# Nanobody mutations at the surface of a zinc ribbon protein

The target was a zinc ribbon domain-containing protein from Methanocella.

Target sequence: MSELLAKVDMVAQSIELYEDELRIQLLMARKHVIPLKDIVDLEFRRAWFFLAGKLVVVYRENDTLKKVYLPFNFLVGRCVESLVAIMIERLAYVYGNKEAIEFLQMADDAGGMVQCPYCSSMISPEMLICPGCGTPKR

Starting nanobody, numbered sequentially rather than by an antibody scheme: QVQLVESGGGLVQPGRSLRLSCAASGYDYDFLLMAWYRQAPGKQRELVASILINGITRYADSVKGRFTISRDNGKNTVYLQMNSLKPEDTAVYYCNVWFRDYWGQGTQVTVSS

Here is the predicted structure of the unmutated complex.
């Protein structure tokens, strides 16, 4: 059973990161379930006050490349950044990059996420304030 | 086309400081993971420091407490502040963006009396 590592819920969409797969729910679209091993590229633009952020996941499905786009606003931007940071570290393991794995093992484990008690977003334990709702962690 | 350009290297005496910069051009998105590597003559390239999009940093044990990685997200620029330099830090320093295989040309750092 794949373990949930991080989650960001938005008004009409969500993104969930599991140990082996990424799940994206978009308004008026079917749920995307993407095994991490099938991800071939990520493109990311931070959200700003005047410009929506965007995550683009490029993945292989049935020998073709597909894209899924996740737009997000400034209010959840830091939560999405944290989820993506964990995903990048997971992808190093999934791709089997031995040198990157050894380096990550020498540093503190940053892969665990905790649920924000106020907005239910999953956030990095290193964060002092939930960027999704602004509430300090305990 | 994406280009990474390192700068800030040079010859310095032990105990001194240098600040390396890596500027990116030709890319419209934010880099998710930026890293500094180094390669000394006759040795394998090693990861020195990395910084994730959310600001989390990691360091090799040999530089922890002496080096600081930082980034300017508005410019896709990453920095490496190198304090208390030792002769063992002598190497060509490269910046890299993980997930995509973009590398700079490298900048030489030489720490010698």
């Amino acid at each position: 059973m794949s373990e949930l590592l991080a989650k960001v819920d938005m008004v009409a969409q969500s993104i969930e990161l599991y140990e082996d797969e990424l799940r994206i729910q978009l308004l008026m679209a079917r749920k995307h379930v993407i095994p991490l091993k099938d991800i071939v590229d990520l493109e990311f633009r931070r959200a700003w006050f005047f410009l929506a952020g965007k995550l683009v996941v490029v993945y292989r499905e049935n020998d073709t490349l597909k894209k899924v786009y996740l737009p997000f606003n400034f209010l959840v931007g830091r939560c999405v950044e944290s989820l993506v940071a964990i995903m990048i570290e997971r992808l190093a393991y999934v791709y089997g990059n031995k040198e990157a794995i050894e380096f990550l093992q020498m540093a503190d484990d940053a892969g665990g996420m905790v649920q924000c008690p106020y907005c239910s977003s999953m956030i990095s334990p290193e964060m002092l304030i939930c960027p999704g709702c602004g509430t300090p962690k305990r | 086309q994406v280009q990474l350009v390192e700068s800030g290297g040079g010859l310095v005496q032990p105990g001194r400081s240098l600040r390396l910069s890596c500027a990116a051009s030709g890319y419209d998105y934010d880099f998710l993971l930026m890293a500094w590597y180094r390669q000394a003559p006759g040795k394998q390239r090693e990861l020195v420091a990395s910084i994730l999009i959310n600001g989390i940093t990691r360091y090799a044990d040999s530089v922890k407490g002496r080096f600081t990685i930082s980034r300017d997200n508005g410019k896709n620029t990453v920095y490496l502040q190198m304090n208390s330099l030792k002769p063992e830090d002598t190497a060509v320093y490269y910046c890299n963006v993980w997930f995509r295989d973009y590398w700079g040309q490298g900048t030489q750092v030489t720490v010698s009396s």

All structures and effects on binding described here were computed by a prediction model, not measured in a laboratory.

## Contacts of CDR2 and CDR3

The first candidate, Asn54Gln/Arg58Leu, underperformed badly in silico against the starting design, which was the initial baseline. In CDR2, Asn54 had rested against target Glu81, Ser82 and Ala85, while Arg58 had formed a salt bridge with target Glu89 and lain along Phe103, Leu104 and Ala107. The mutant could not be placed reliably. Leucine cannot form that bridge, a plausible cost, though Gln54 may have contributed.

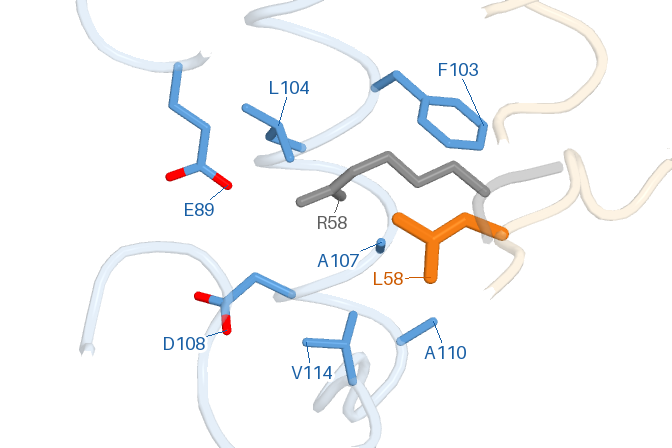
Arg58Leu near target Glu89, Phe103, Leu104 and Ala107, with the old side chain gray, the new one orange and target residues blue. Throughout, dashed lines are the polar contacts of just the one model drawn; the discussion ignores those that don't recur across predictions.

Ile53Tyr/Phe99Asn was predicted to be very harmful. Ile53 in CDR2 had fitted against target Phe44, Arg46 and Glu81, and Phe99 in CDR3 had covered target residues 39 to 42, Leu91 and Tyr95. With no dependable binding geometry, the two mutations' effects could not be separated.

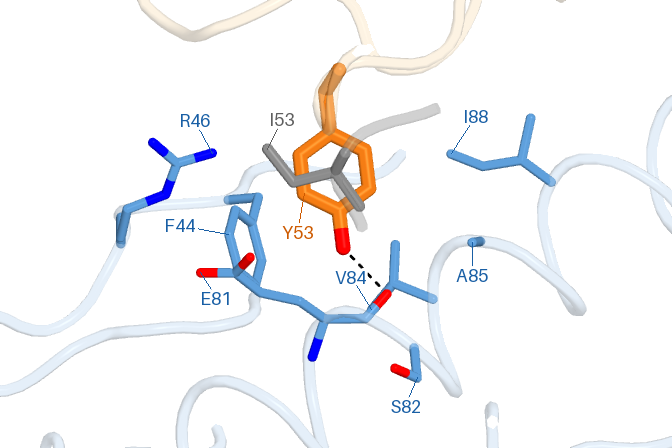
Ile53Tyr beside target Phe44, Arg46 and Glu81.

Ile53Phe/Phe99Lys/Arg100Lys also fell far below the baseline in silico, leaving the binder's placement uncertain. Besides revisiting two sites, it replaced the arginine that had paired with target Asp41 and Glu43. Both candidates with a ring at binder position 53 had fared poorly, suggesting crowding, although neither isolated that mutation.

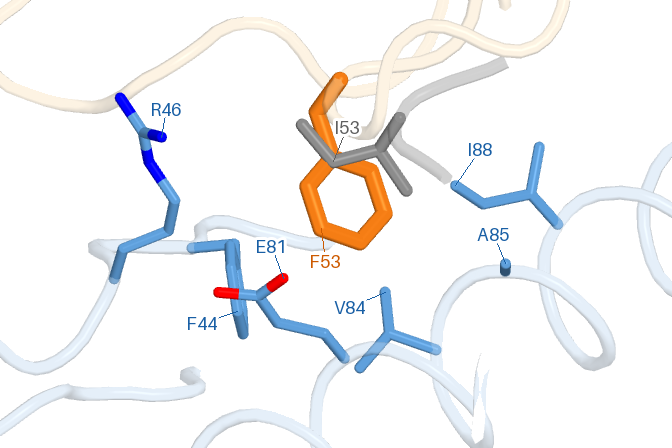
Ile53Phe beside target Phe44, Arg46 and Glu81.

## CDR1 and its CDR2 neighbors

Tyr29Arg/Leu33Tyr/Tyr59Phe underperformed in silico. Tyr29 in CDR1 had leaned on target Glu43, Phe44 and Lys54; arginine kept Glu43 and hydrogen-bonded to the Leu42 backbone. Binder positions 33 and 59 were marginal before and after. The binder's Arg100 also lost its bridge to target Glu43, and its Asn54 left Glu81, so the cost may have been spread around.

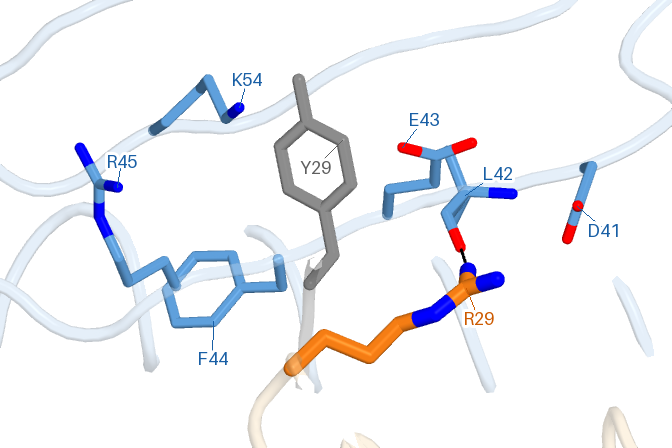
Tyr29Arg near target Leu42, Glu43, Phe44 and Lys54.

Leu32Pro, in CDR1, was predicted to be harmful. Leucine had reached a hydrophobic patch formed by target Leu42, Phe44, Val84 and Ile88, whereas proline retained only Ile88. Its short ring probably left the patch underfilled and may have constrained the loop.

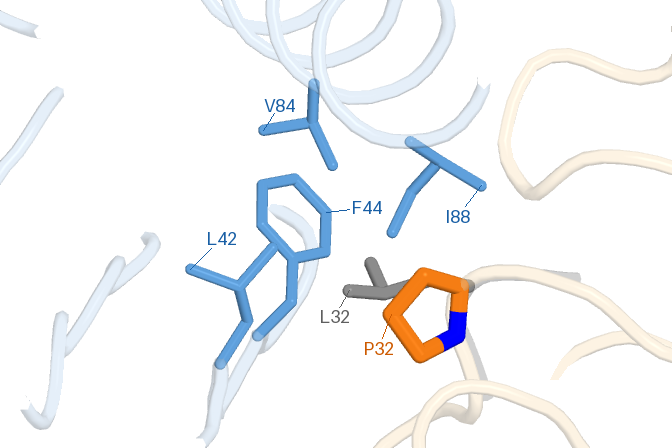
Leu32Pro facing target Leu42, Phe44, Val84 and Ile88.

The single mutation Asn54Ser likewise underperformed in silico. Asparagine had sat against target Glu81, Ser82 and Ala85, but serine merely grazed Glu81 and Ala85, apparently too short to reach the helix properly. A new hydrogen bond from binder Tyr29 to target Lys54 did not compensate.

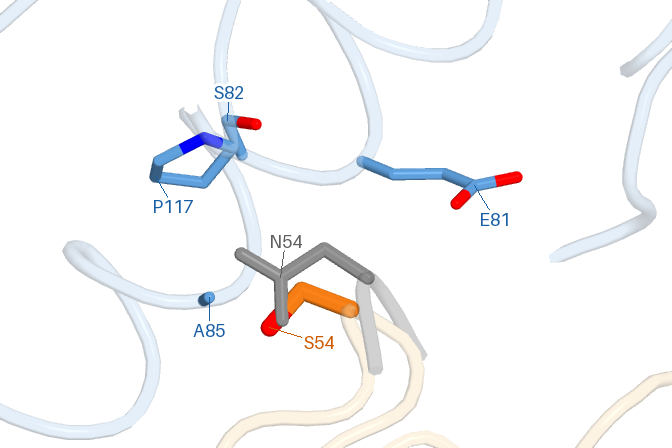
Asn54Ser near target Glu81, Ser82 and Ala85.

For Tyr27Leu/Leu52Asp, the prediction was severe harm. Tyr27 in CDR1 had only brushed target Leu42, while Leu52 in CDR2 had contacted Ala85 and Glu89. No trustworthy complex emerged. Repulsion between the new aspartate and target Glu89 was a reasonable but untested explanation.

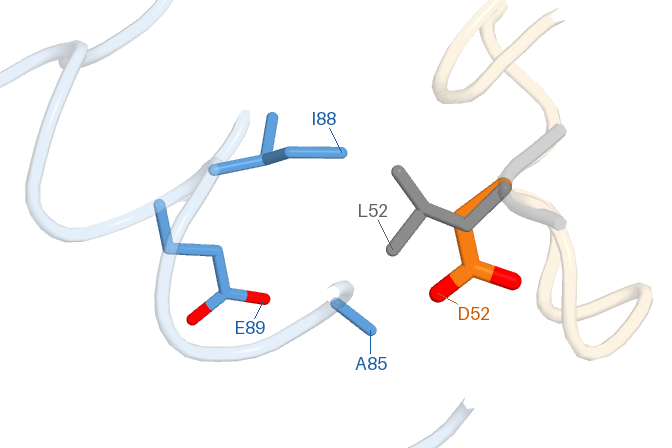
Leu52Asp beside target Ala85, Ile88 and Glu89.

## The target strand and adjoining hydrophobic surface

Phe99Trp was predicted to be harmless, with no gain either, and was not kept. The larger ring retained target Val40, Asp41, Leu91 and Tyr95, exchanging Ile39 and Leu42 for Ile88. Binder Arg58 also gained a salt bridge to target Asp108. The CDR3 site seemed to accept extra bulk without rewarding it.

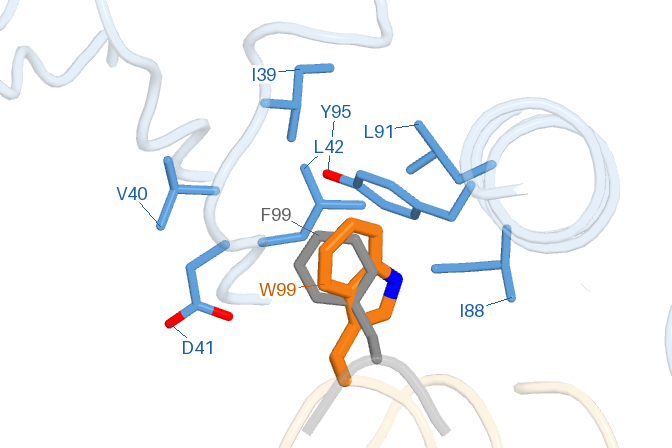
Phe99Trp among target Val40, Asp41, Ile88, Leu91 and Tyr95.

Leu32Gly/Asn54Gly underperformed by a wide margin in silico and yielded no convincing complex. It removed the binder side chains facing the hydrophobic patch and the helix around target Ser82. Shortening either had already hurt, so both losses probably mattered, perhaps along with greater loop flexibility.

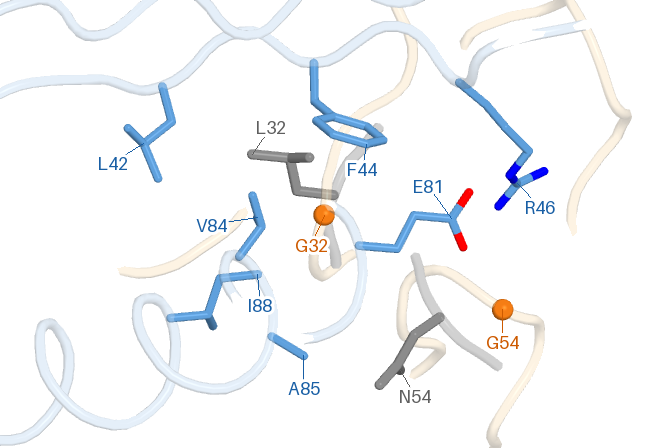
Leu32Gly/Asn54Gly near target Leu42, Phe44, Glu81, Ala85 and Ile88.

Phe99Arg/Arg100Lys was predicted to be harmless and left the baseline in place. The broad aromatic contact shrank to a glancing one with target Tyr95, and the salt bridges gave way to a faint contact with Asp41. These losses did not explain the unchanged outcome. They did suggest that CDR3 was tolerant, strengthening the earlier suspicion about rings at binder position 53.

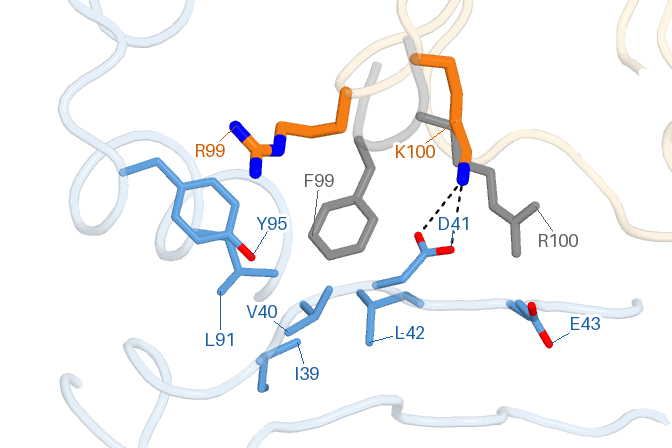
Phe99Arg/Arg100Lys near target Asp41, Glu43, Leu91 and Tyr95.

## The target helices and the strand edge

Leu52Tyr/Tyr59Lys outperformed the baseline in silico and replaced it. Tyr52 preserved leucine's contacts with target Ala85 and Glu89 and added a hydrogen bond to Glu89, a natural partner for its hydroxyl. Binder position 59 shifted from skimming target Phe103 to skimming Met106 and Ala107. The hydrogen bond was the more visible gain, but the credit could not be divided.

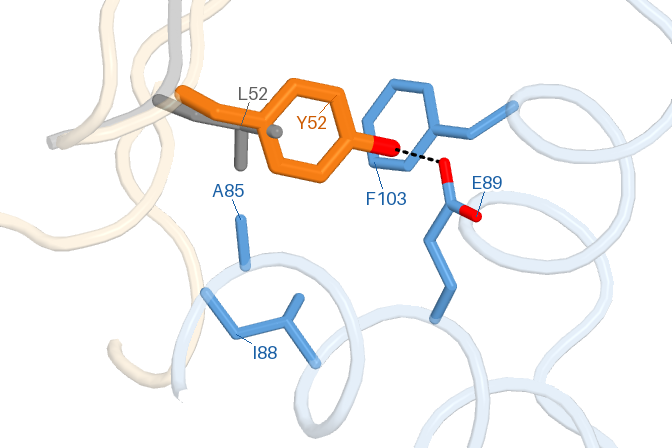
Leu52Tyr beside target Ala85, Ile88 and Glu89.

Added to that baseline, Ser50Phe was predicted to be helpful and was carried forward. Serine in CDR2 had contacted target Phe103; phenylalanine reached Leu104 as well. Covering more of this nonpolar surface probably helped, even though binder Tyr29 lost touch with target Lys54.

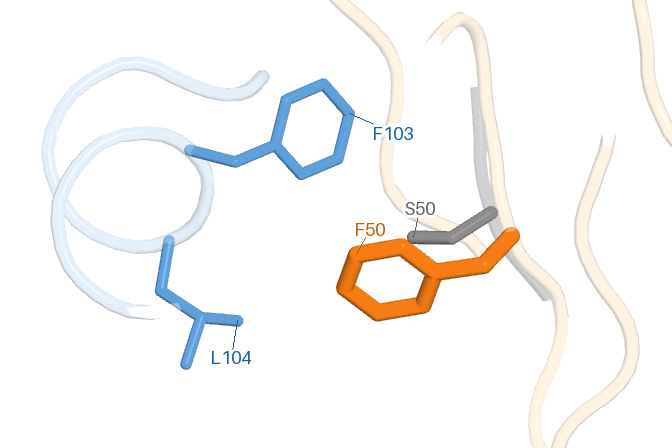
Ser50Phe against target Phe103 and Leu104.

Arg100Lys alone was predicted to be harmless, matching the baseline without replacing it. Lysine kept the salt bridge to target Asp41 and added a hydrogen bond to the Leu42 backbone, while binder Tyr52 lost contact with target Ile88. Either positive side chain appeared adequate here.

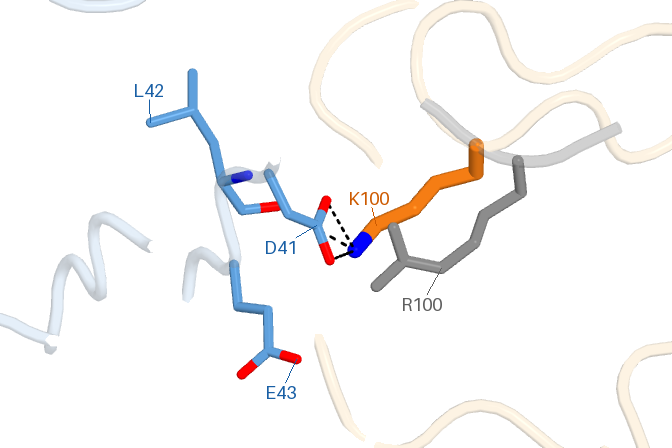
Arg100Lys near target Asp41, Leu42 and Glu43.

Tyr52Arg underperformed sharply in silico. Tyrosine had lain across target Ala85, Ile88 and Glu89; arginine kept Ala85 and formed a salt bridge with Glu89 but gave up Ile88. Meanwhile, binder Arg58 lost its own bridge to Glu89, and binder Asn54 lost its hydrogen bond to target Ser82. The new charge seemed to compete for an already paired partner.

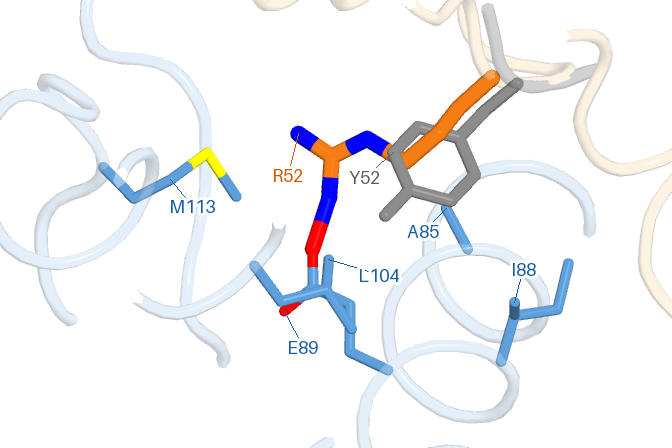
Tyr52Arg beside target Ala85, Ile88 and Glu89.

Phe50Ser/Ile56Thr/Phe99Asn outperformed the baseline in silico, and all three mutations were adopted. Position 50 gave up target Leu104 and most of its contact with Phe103, and Thr56 in CDR2 lost isoleucine's contact with target Met122. Asn99 traded nonpolar contacts with target Leu42, Leu91 and Tyr95 for hydrogen bonds to Asp41 and the Val40 backbone, as suits an amide beside a strand. Binder Arg58 gained contact with target Phe103 and Ala107, and binder Trp98 with Leu42. These neighbors may have covered the vacated surfaces, but no single mutation could be credited.

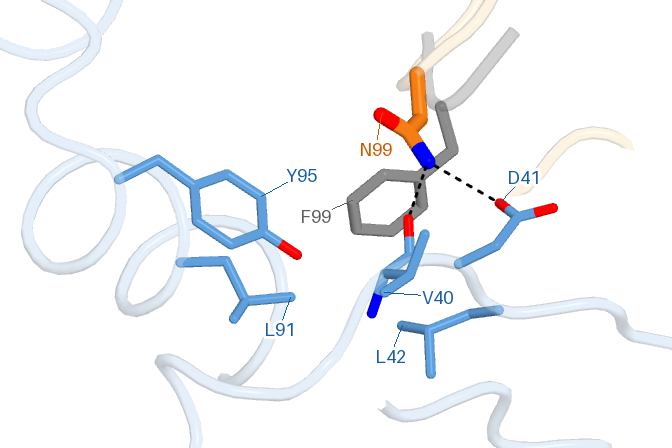
Phe99Asn near target Val40, Asp41, Leu42, Leu91 and Tyr95.

Tyr52Leu/Lys59Tyr, which restored two starting residues, was predicted to be strongly harmful. Leucine still touched target Ala85, Ile88 and Glu89 but could not hydrogen-bond to Glu89. Lys59 had by then formed a backbone hydrogen bond with target Asp108, which disappeared with tyrosine. Also lost were hydrogen bonds from binder Leu47 and Asn54 to target Glu99 and Ser82, respectively, and the contact of framework Lys64 with target Asp108. The pair apparently supported a wider network.

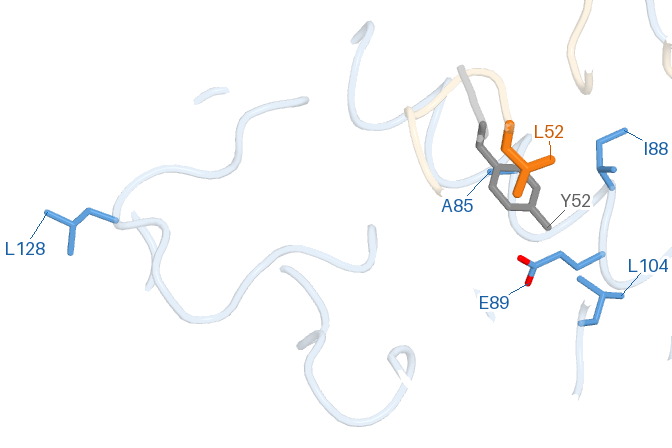
Tyr52Leu beside target Ala85, Ile88 and Glu89.

Arg58Phe/Arg100His underperformed heavily in silico. The arginines had bridged to target Glu89 and Asp41, respectively, and neither replacement held a stable contact. The binder shifted, with its Tyr29, Leu47 and Lys64 losing interactions and its Asn73 gaining a hydrogen bond to target Arg46. Losing positive charge opposite acidic residues was a likely cause, though the mutations were not separated.

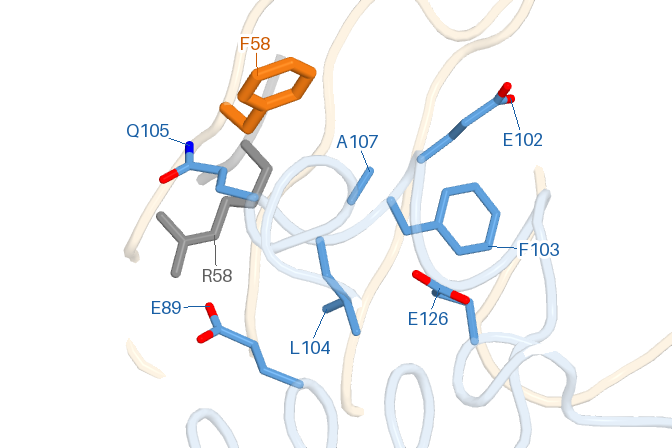
Arg58Phe near target Glu89, Phe103, Leu104 and Ala107.

## What this target wants from a binder

The best design carried Leu52Tyr/Ile56Thr/Tyr59Lys/Phe99Asn. It far outperformed the start in silico, with a confidently predicted interface.

Final sequence: QVQLVESGGGLVQPGRSLRLSCAASGYDYDFLLMAWYRQAPGKQRELVASIYINGTTRKADSVKGRFTISRDNGKNTVYLQMNSLKPEDTAVYYCNVWNRDYWGQGTQVTVSS

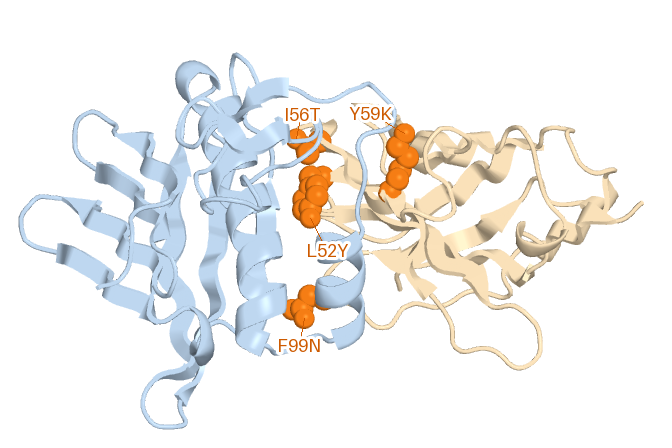
The final complex, with the target pale blue, the binder pale orange and side chains differing from the start as orange spheres.

In CDR1, the predictions favored Leu32 filling the target's hydrophobic patch, with Tyr29 and Asp30 lying along target residues 43 to 46. In CDR2, they favored a compact, nonpolar Ile53, an amide at 54 reaching target Ser82, and Tyr52 and Arg58 sharing target Glu89. Lys59, favored together with Tyr52, lay with framework Lys64 beside target Asp108.

Other binder sites were more permissive. Position 99 accepted aromatic or polar residues, and position 100 took arginine or lysine opposite target Asp41. Phenylalanine at 50 was predicted to help on its own, yet the best design did without it.

The predictions argued against shrinking binder residues 32 or 54 and against arginine at 52. On the weaker evidence of combined mutations, they also disfavored aspartate at 52, aromatic rings at 53 and removal of the positive charge at 58.